Fitting a nanobody to an arginine repressor

This site on the arginine repressor from Eggerthellaceae posed a problem of mixed chemistry. Hydrophobic side chains lay among acidic and basic ones, so a binder had to cover the greasy patches without leaving nearby charges cut off from both water and a partner. All structures and outcomes here were computed predictions, with no experimental check.

Target sequence: MKKRMQRHDIIREIVRDNEIRTQRELASKLQAKGHECTQATISRDITDMGLLKSSEGIYVLPEDMRLHHMVAELVEEVYTAGYLVVVRTFPGGAAGVAGSIDNAGLVGSLGTVAGDNTIMIAARTPEDAESIREILDGLRRHRS

Starting nanobody: EVQLVESGGGLVQAGGSLRLSCVASGINFNLDFMAWYRQPPGNERDWVATIIDDRESYADSVKGRFTVSRDNAKNTLYLQMNSLEPEDTATYYCWDLDRGIWGQGTLVTVSS

In silico complex, binder last:
Amino acid sequence: MKKRMQRHDIIREIVRDNEIRTQRELASKLQAKGHECTQATISRDITDMGLLKSSEGIYVLPEDMRLHHMVAELVEEVYTAGYLVVVRTFPGGAAGVAGSIDNAGLVGSLGTVAGDNTIMIAARTPEDAESIREILDGLRRHRS
Amino acid sequence: EVQLVESGGGLVQAGGSLRLSCVASGINFNLDFMAWYRQPPGNERDWVATIIDDRESYADSVKGRFTVSRDNAKNTLYLQMNSLEPEDTATYYCWDLDRGIWGQGTLVTVSS
């Protein structure tokens, strides 16, 4: 029970920090972190966690894919101002985007406030604000 | 309380067409932020199409062949699939991006 929860947390880190394309790559990264697993266990973990593949064949967490879809379609610009990340959306888009940001649980985000077309994200540090901006701007640039 | 139910799947020959439906069960369900995904046998779920407000996006593999649409009066999301190919064989799921809710899926089998 606790080993499975700990393993899933590590898998979240691995897929967020790396471009994992195969179960074998995921297994290798897990083993490097001290978690040896059978192929069957890894395949079950992928299913249980709902891991998806991007159009580029990379494993993505469901919450990150939701954020990607919302940002790619609705976000126009992303800025930082000290501890704040300012996100500009198309009209009426801010609430949906802010919800997806909160759901993704971005590191360093303390919370969001959304108007009609603007989101303000309070970050713990200016470094966290810049990290959040980079993540969101990366998702914005992959518009289809 | 809120559920998504896909239908319209089945067996079709290559070159054929199918229209999938995803009906939202729940009061005043808004379908503004929706996607279609598919899971080929033995594989992970792959993105197919997204409709967010009036903006449609498609995976390269389905562009020009598939069209997503919705009818808010009927609380129904559609996927029109034309020029079907055997590689389109999969279980198709609708996904509410706002609520994070998946449907149960409908199987599409495309035979050569």
């Amino acid at each position: 029970m606790k080993k499975r929860m700990q393993r899933h947390d590590i898998i979240r880190e691995i897929v967020r920090d790396n471009e994992i394309r195969t179960q074998r790559e995921l297994a290798s990264k897990l083993q490097a972190k001290g978690h040896e697993c059978t192929q069957a266990t890894i395949s079950r973990d992928i299913t249980d966690m709902g891991l998806l593949k991007s159009s580029e064949g990379i494993y993505v967490l469901p919450e990150d894919m939701r954020l990607h879809h919302m940002v790619a379609e609705l976000v126009e610009e992303v800025y930082t101002a000290g501890y704040l990340v300012v996100v500009r959306t198309f009209p009426g888009g801010a609430a949906g985007v802010a919800g997806s940001i909160d759901n993704a649980g971005l590191v360093g985000s303390l919370g969001t406030v959304a108007g009609d077309n603007t989101i303000m994200i309070a970050a713990r540090t200016p470094e966290d604000a810049e990290s959040i901006r980079e993540i969101l701007d990366g998702l914005r640039r992959h518009r289809s | 309380e809120v559920q998504l139910v896909e239908s319209g799947g089945g067996l079709v020959q290559a070159g054929g067409s199918l229209r999938l439906s995803c009906v939202a069960s729940g009061i005043n369900f808004n379908l503004d932020f929706m996607a279609w995904y598919r899971q080929p046998p033995g594989n992970e779920r792959d993105w197919v199409a997204t409709i967010i407000d009036d903006r449609e996006s498609y995976a390269d593999s389905v562009k020009g062949r598939f069209t997503v649409s919705r009818d808010n009066a009927k609380n129904t999301l559609y996927l029109q699939m034309n020029s079907l190919e055997p590689e389109d064989t999969a279980t198709y799921y609708c996904w509410d991006l706002d609520r994070g809710i998946w449907g149960q899926g409908t199987l599409v089998t495309v035979s050569s």

Numbering runs sequentially along each chain, without an antibody scheme. Initially, the binder's CDR1 and CDR2 met the target's helical residues H69, M70, E73 and L74, while CDR3 gathered around target R66. The framework lay against target strand residues L52, K53 and Y59. Each mutant was made from the best design so far, and every swap refers to the binder.

The prediction for R99Q, in CDR3, was enhanced affinity. Both arginine and glutamine only grazed target R66, so the contacts explained little, although removing a positive charge near another may have helped. Q99 was carried forward.

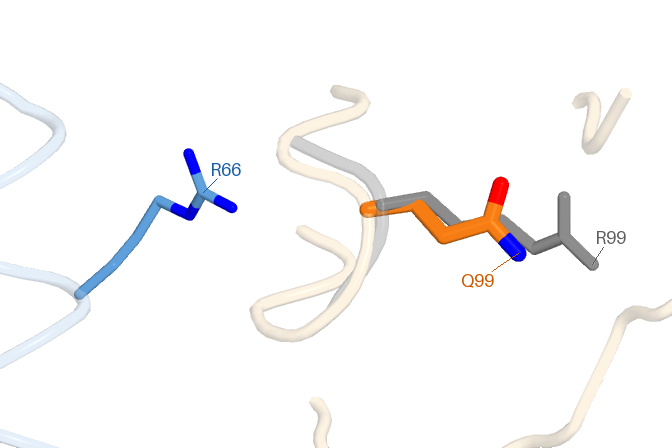
R99Q beside target R66, with the old side chain in gray, the new one in orange and the target in blue. Here and below, any dashes link polar atoms that lie close in one sampled model; the discussion ignores those that don't recur across predictions.

Following S57R in CDR2 and G100N in CDR3, the target was predicted to be bound better. Binder S57 had hydrogen bonded to target E73 and R141, whereas arginine lay against E73 and formed a salt bridge. Binder N100 rested on target R66, which glycine had hardly reached. Binder R55 also gained a salt bridge to E73, and the framework added contacts, though some packing on target M65 and M70 went. Charge pairing plausibly helped, but neither swap was isolated. Both were kept.

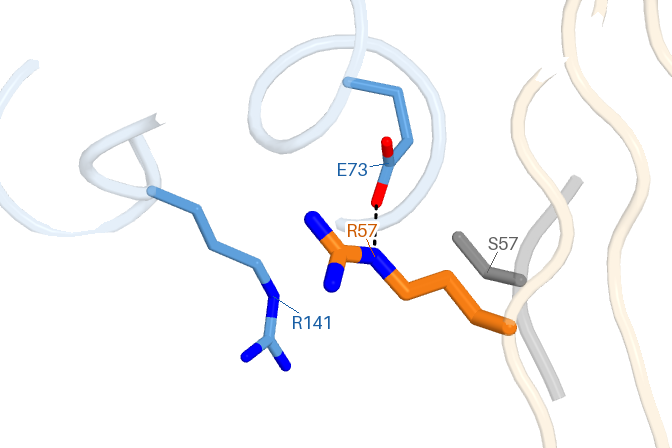
S57R with target E73 and R141.

R55M with R57Y seemed to diminish predicted affinity greatly. Both salt bridges to target E73 disappeared, as did binder R55's hydrogen bond to that residue's backbone and its packing on target F90. The nanobody adopted another pose, with methionine on target H69 and tyrosine on target L52 and M65. The arginines may therefore have helped set its orientation, and they stayed.

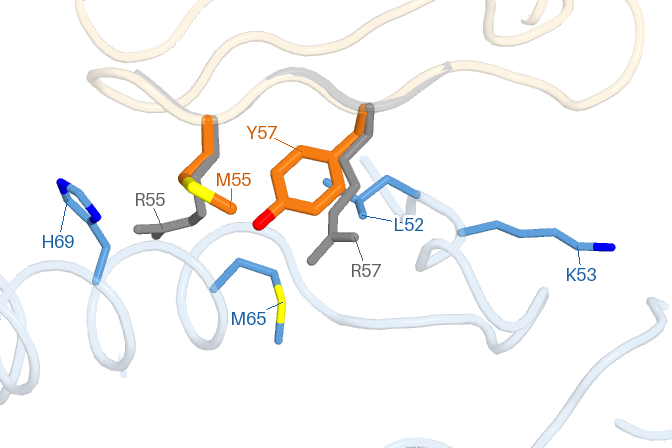
R57Y and R55M with target L52, K53, M65 and H69, the old binder laid onto the new pose.

For R55W with N100D, computed affinity stood far below that of the best design so far. No reliable pose emerged. Tryptophan could not replace the salt bridge to target E73, and any attraction between aspartate and target R66 was apparently too little to rescue the pair.

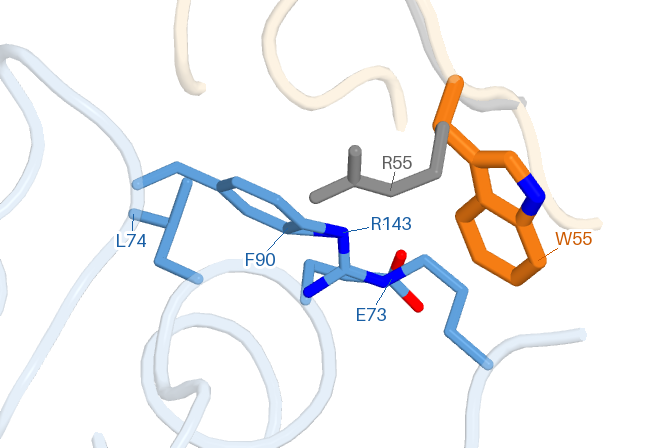
R55W laid onto the earlier pose, with target E73, L74, F90 and R143.

Introduced together, F33W and I52H gave a severely compromised predicted affinity. Binder F33, in CDR1, had covered target M70 and L74, while binder I52, in CDR2, had touched target H69, E73 and L74. The mutant could not be placed confidently. A bulkier indole, a more polar imidazole, or both may have fitted this patch poorly.

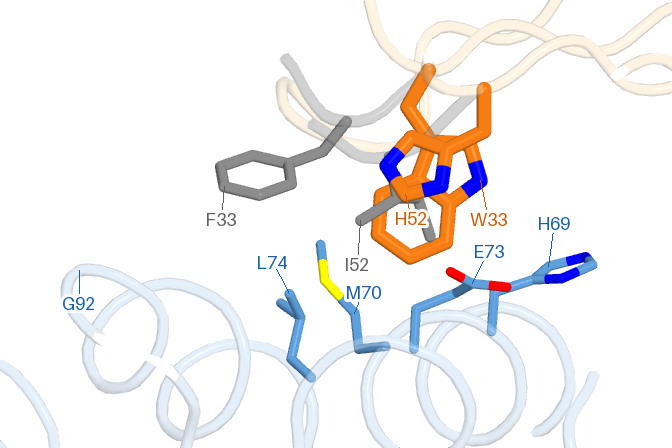
F33W and I52H with target H69, M70, E73 and L74.

If R55H were made alone, the prediction went, binding would be compromised. Histidine merely brushed target E73, giving up the salt bridge, the backbone hydrogen bond and the contact with target F90. Being shorter and mostly neutral, it probably lacked both the reach and the charge of arginine.

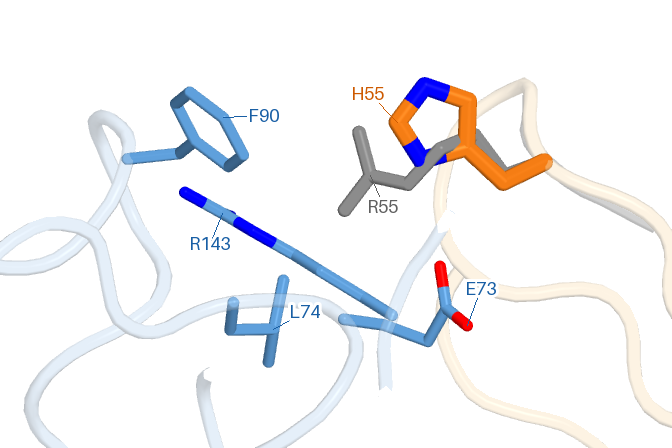
R55H with target E73, L74, F90 and R143.

I52K with D98Q appeared to leave modelled affinity intact. Lysine still lay against target E73 and L74, presumably using its hydrocarbon stem, but lost target H69. Binder F33 picked up target H69 and E73, while contacts with target F90 and P62 dropped away elsewhere. In CDR3, glutamine preserved the backbone hydrogen bond to target R66. With no clear gain, neither swap was kept.

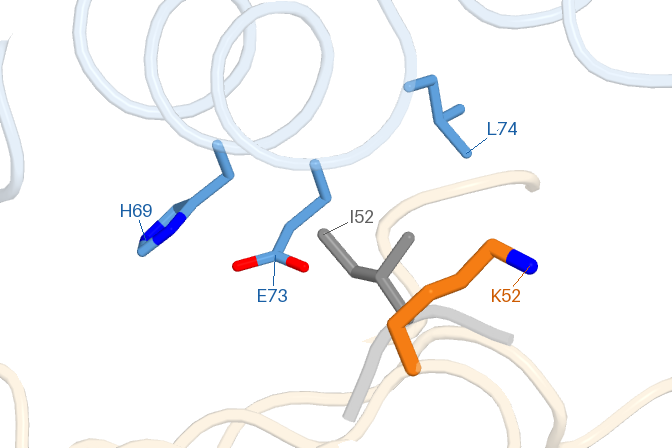
I52K with target H69, E73 and L74.

The computed status of R55Y was sharply diminished affinity. The pose changed, and tyrosine settled on target P91 and G92 where arginine had engaged target E73 and F90. As with histidine, a ring seemed a poor substitute for a charged group able to pair with glutamate.

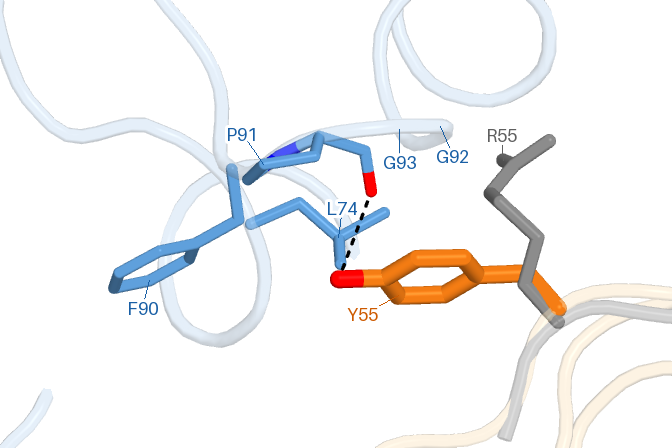
R55Y with target F90, P91 and G92, the old binder laid onto the new pose.

Put into the binder, F33Y and N100Y gave a much lower predicted affinity. The old residues had rested on target M70 and L74 and on target R66, respectively. With no dependable pose for the mutant, the loss could not be assigned to either tyrosine.

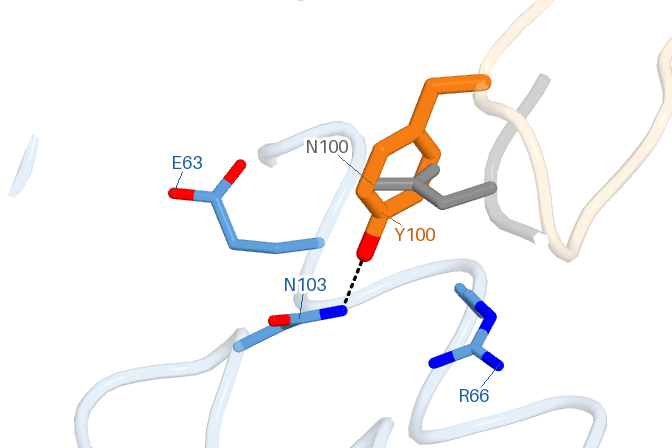
N100Y with target E63, R66 and N103.

If N100Q were made by itself, binding would be expected to suffer badly. Asparagine had sat against target R66, and just one extra methylene left the nanobody without a credible placement. Since the amide was conserved, side-chain length or loop geometry may have mattered here.

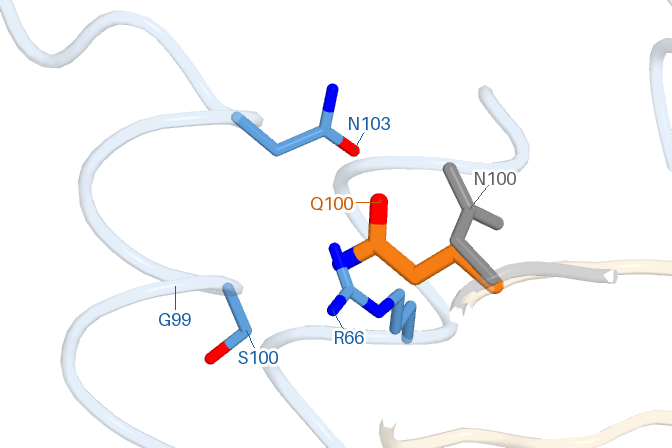
N100Q laid onto the earlier pose, with target R66, G99, S100 and N103.

The prediction for D98Y was essentially neutral for affinity. The backbone hydrogen bond to target R66 survived, and the ring added a contact with target G96 to no evident benefit. Together with the earlier glutamine, this suggested that the position worked mainly through its backbone. Binder D98 was retained.

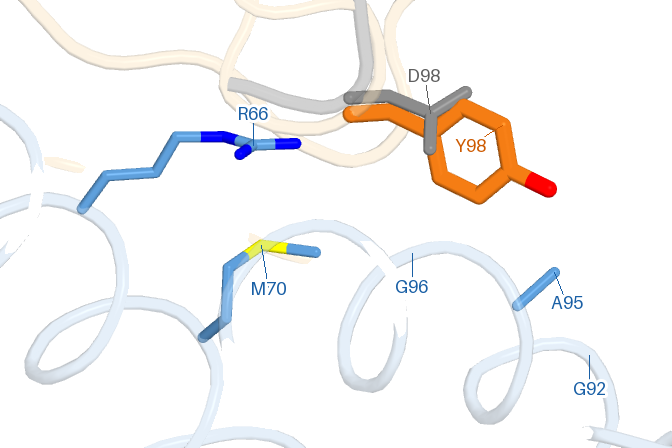
D98Y with target R66, M70 and G96.

Following R57K and L97W, the target was expected to be bound far worse than by the best design so far. Binder R57 had paired with target E73. Binder L97, in CDR3, had nestled against target R66, H69 and M70, with a backbone hydrogen bond to R66. The new pose was unresolved. Lysine kept the charge but lost arginine's flat, branched tip, and tryptophan may have crowded the helix, so either could have contributed.

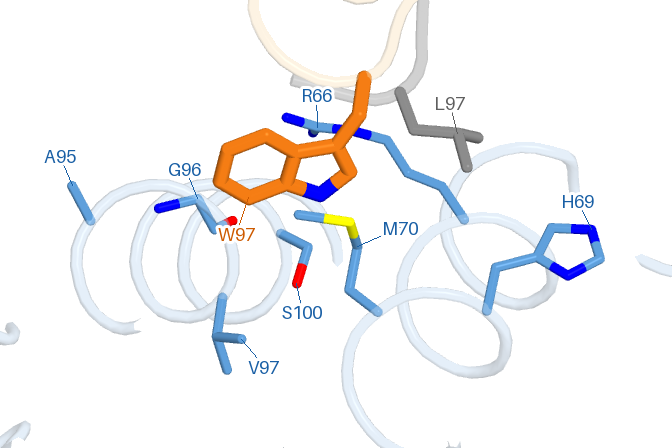
L97W laid onto the earlier pose, with target R66, H69, M70 and G96.

R55E with L97F seemed to cut computed affinity drastically. No trustworthy complex was obtained. In the old pose, glutamate would have faced the like charge of target E73, and phenylalanine would have needed more room than leucine beside target R66 and H69. Both were plausible liabilities.

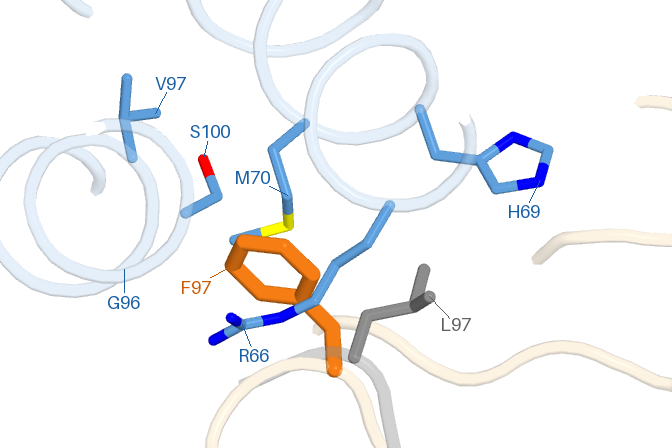
L97F laid onto the earlier pose, with target R66, H69, M70 and G96.

For F33Y with I52F, predicted affinity stood above that of the best design so far. Binder Y33 kept the contacts with target M70 and L74, while binder F52 held target H69, E73 and L74 and added M70. The broader ring at binder position 52 may have covered the helix more fully, though the swaps were not separated. Evidently Y33 was acceptable in this setting, despite its earlier showing with N100Y. Both swaps were carried forward.

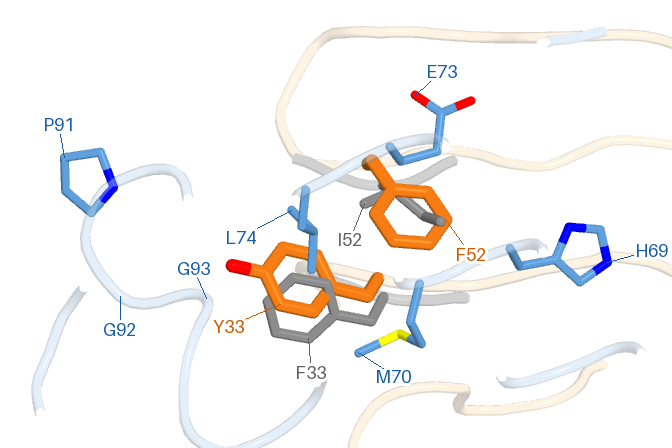
I52F and F33Y with target H69, M70, E73 and L74.

Introduced into that design, F52V and N100L gave a greatly reduced modelled affinity. Valine reached target E73 and L74 but no longer H69 or M70, while leucine still touched target R66. Binder E44 lost its salt bridge to target K53, and binder R45 lost its backbone pairing with the same residue. New links from binder D98 to target R66 and binder E44 to target Y59 apparently did not compensate.

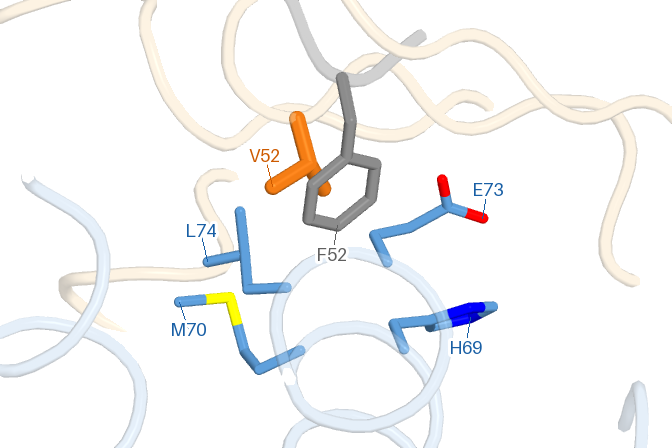
F52V with target H69, M70, E73 and L74.

If R55I and L97I were made, binding was predicted to be far weaker. The mutant had no convincing pose. Isoleucine at binder position 55 could not pair with target E73, and at position 97 it moved the branch point next to the backbone that had bonded to target R66. Their separate costs remained unknown.

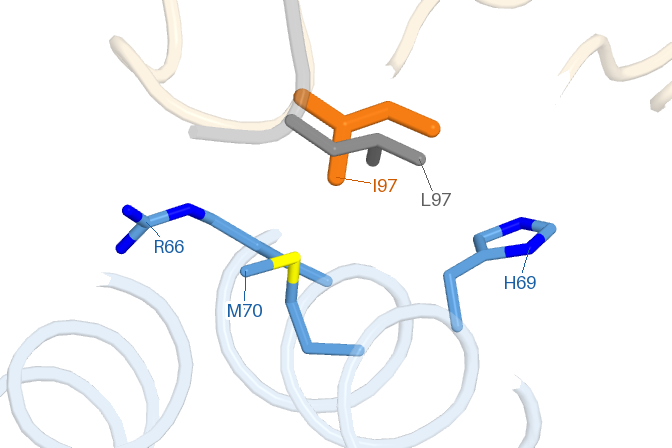
L97I with target R66, H69 and M70.

F52V with R57F was scored in the prediction as strongly affinity-reducing. Its placement was too uncertain to read contacts from. The pair removed both the ring spanning target H69, M70, E73 and L74 and a salt bridge to E73. It also removed binder R57's positive charge from near target R143, but any relief was seemingly outweighed.

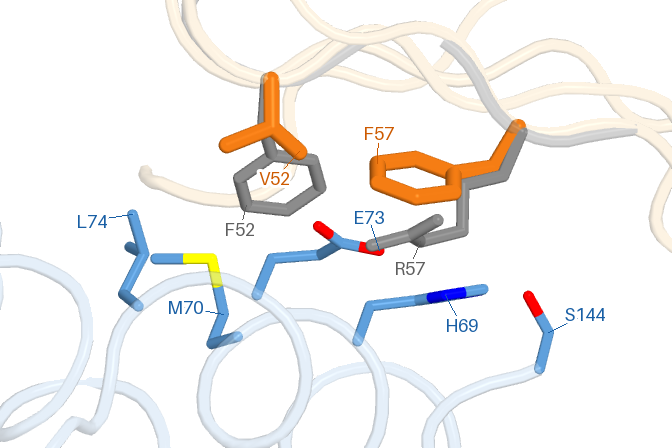
F52V and R57F laid onto the earlier pose, with target H69, M70, E73 and L74.

Following W95Y in CDR3, the target was predicted to be bound much less well. Tryptophan had spanned target L52, P62 and R66, whereas tyrosine only skimmed R66. Binder Y33 also lost target M70, binder T50 lost target H69, and binder E44 traded its salt bridge to target K53 for a hydrogen bond to Y59. The larger indole probably helped seat the nanobody between strand and helix.

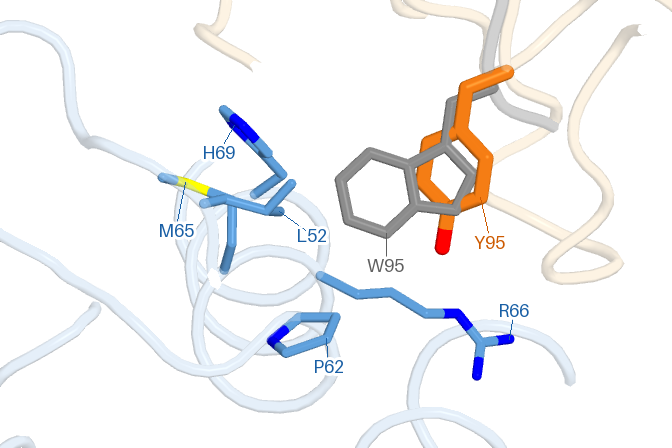
W95Y with target L52, P62, M65, R66 and H69.

The best design overall carried F33Y, I52F, S57R, R99Q and G100N. It had a confidently modelled interface and was predicted to bind far better than the starting nanobody.

Final sequence: EVQLVESGGGLVQAGGSLRLSCVASGINFNLDYMAWYRQPPGNERDWVATIFDDRERYADSVKGRFTVSRDNAKNTLYLQMNSLEPEDTATYYCWDLDQNIWGQGTLVTVSS

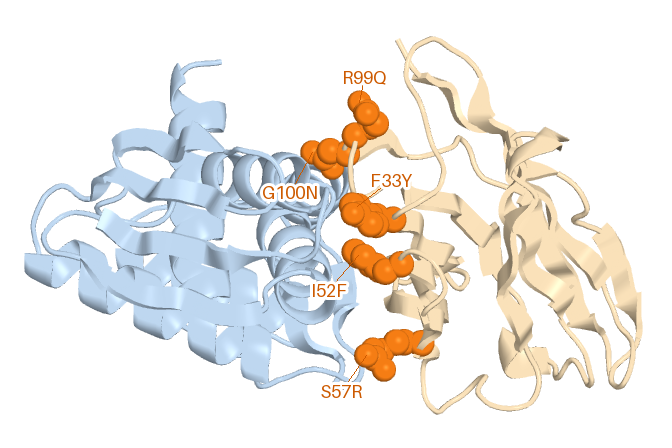
The final complex, with the target in pale blue, the binder in pale orange and the side chains changed from the start as orange spheres.

Overall, the predictions favored arginines at binder positions 55 and 57, both paired with target E73. Beside them, they favored the aromatic pair Y33 and F52 over the target's M70 and L74 patch. In CDR3 they favored tryptophan at 95, glutamine over arginine at 99, and asparagine at 100. Leucine was the safest choice at 97, although it was only ever swapped alongside an arginine, while position 98 tolerated different side chains with its backbone bond intact. Binder framework residues Y37, E44, R45 and W102 covered the target strand around L52 and were never varied.

The predictions argued against giving up binder R55, shrinking W95 to tyrosine or lengthening N100 to glutamine, each of which hurt on its own. Valine at 52, tryptophan at 33 and aromatics at 97 also looked best avoided, though that evidence came only from paired swaps.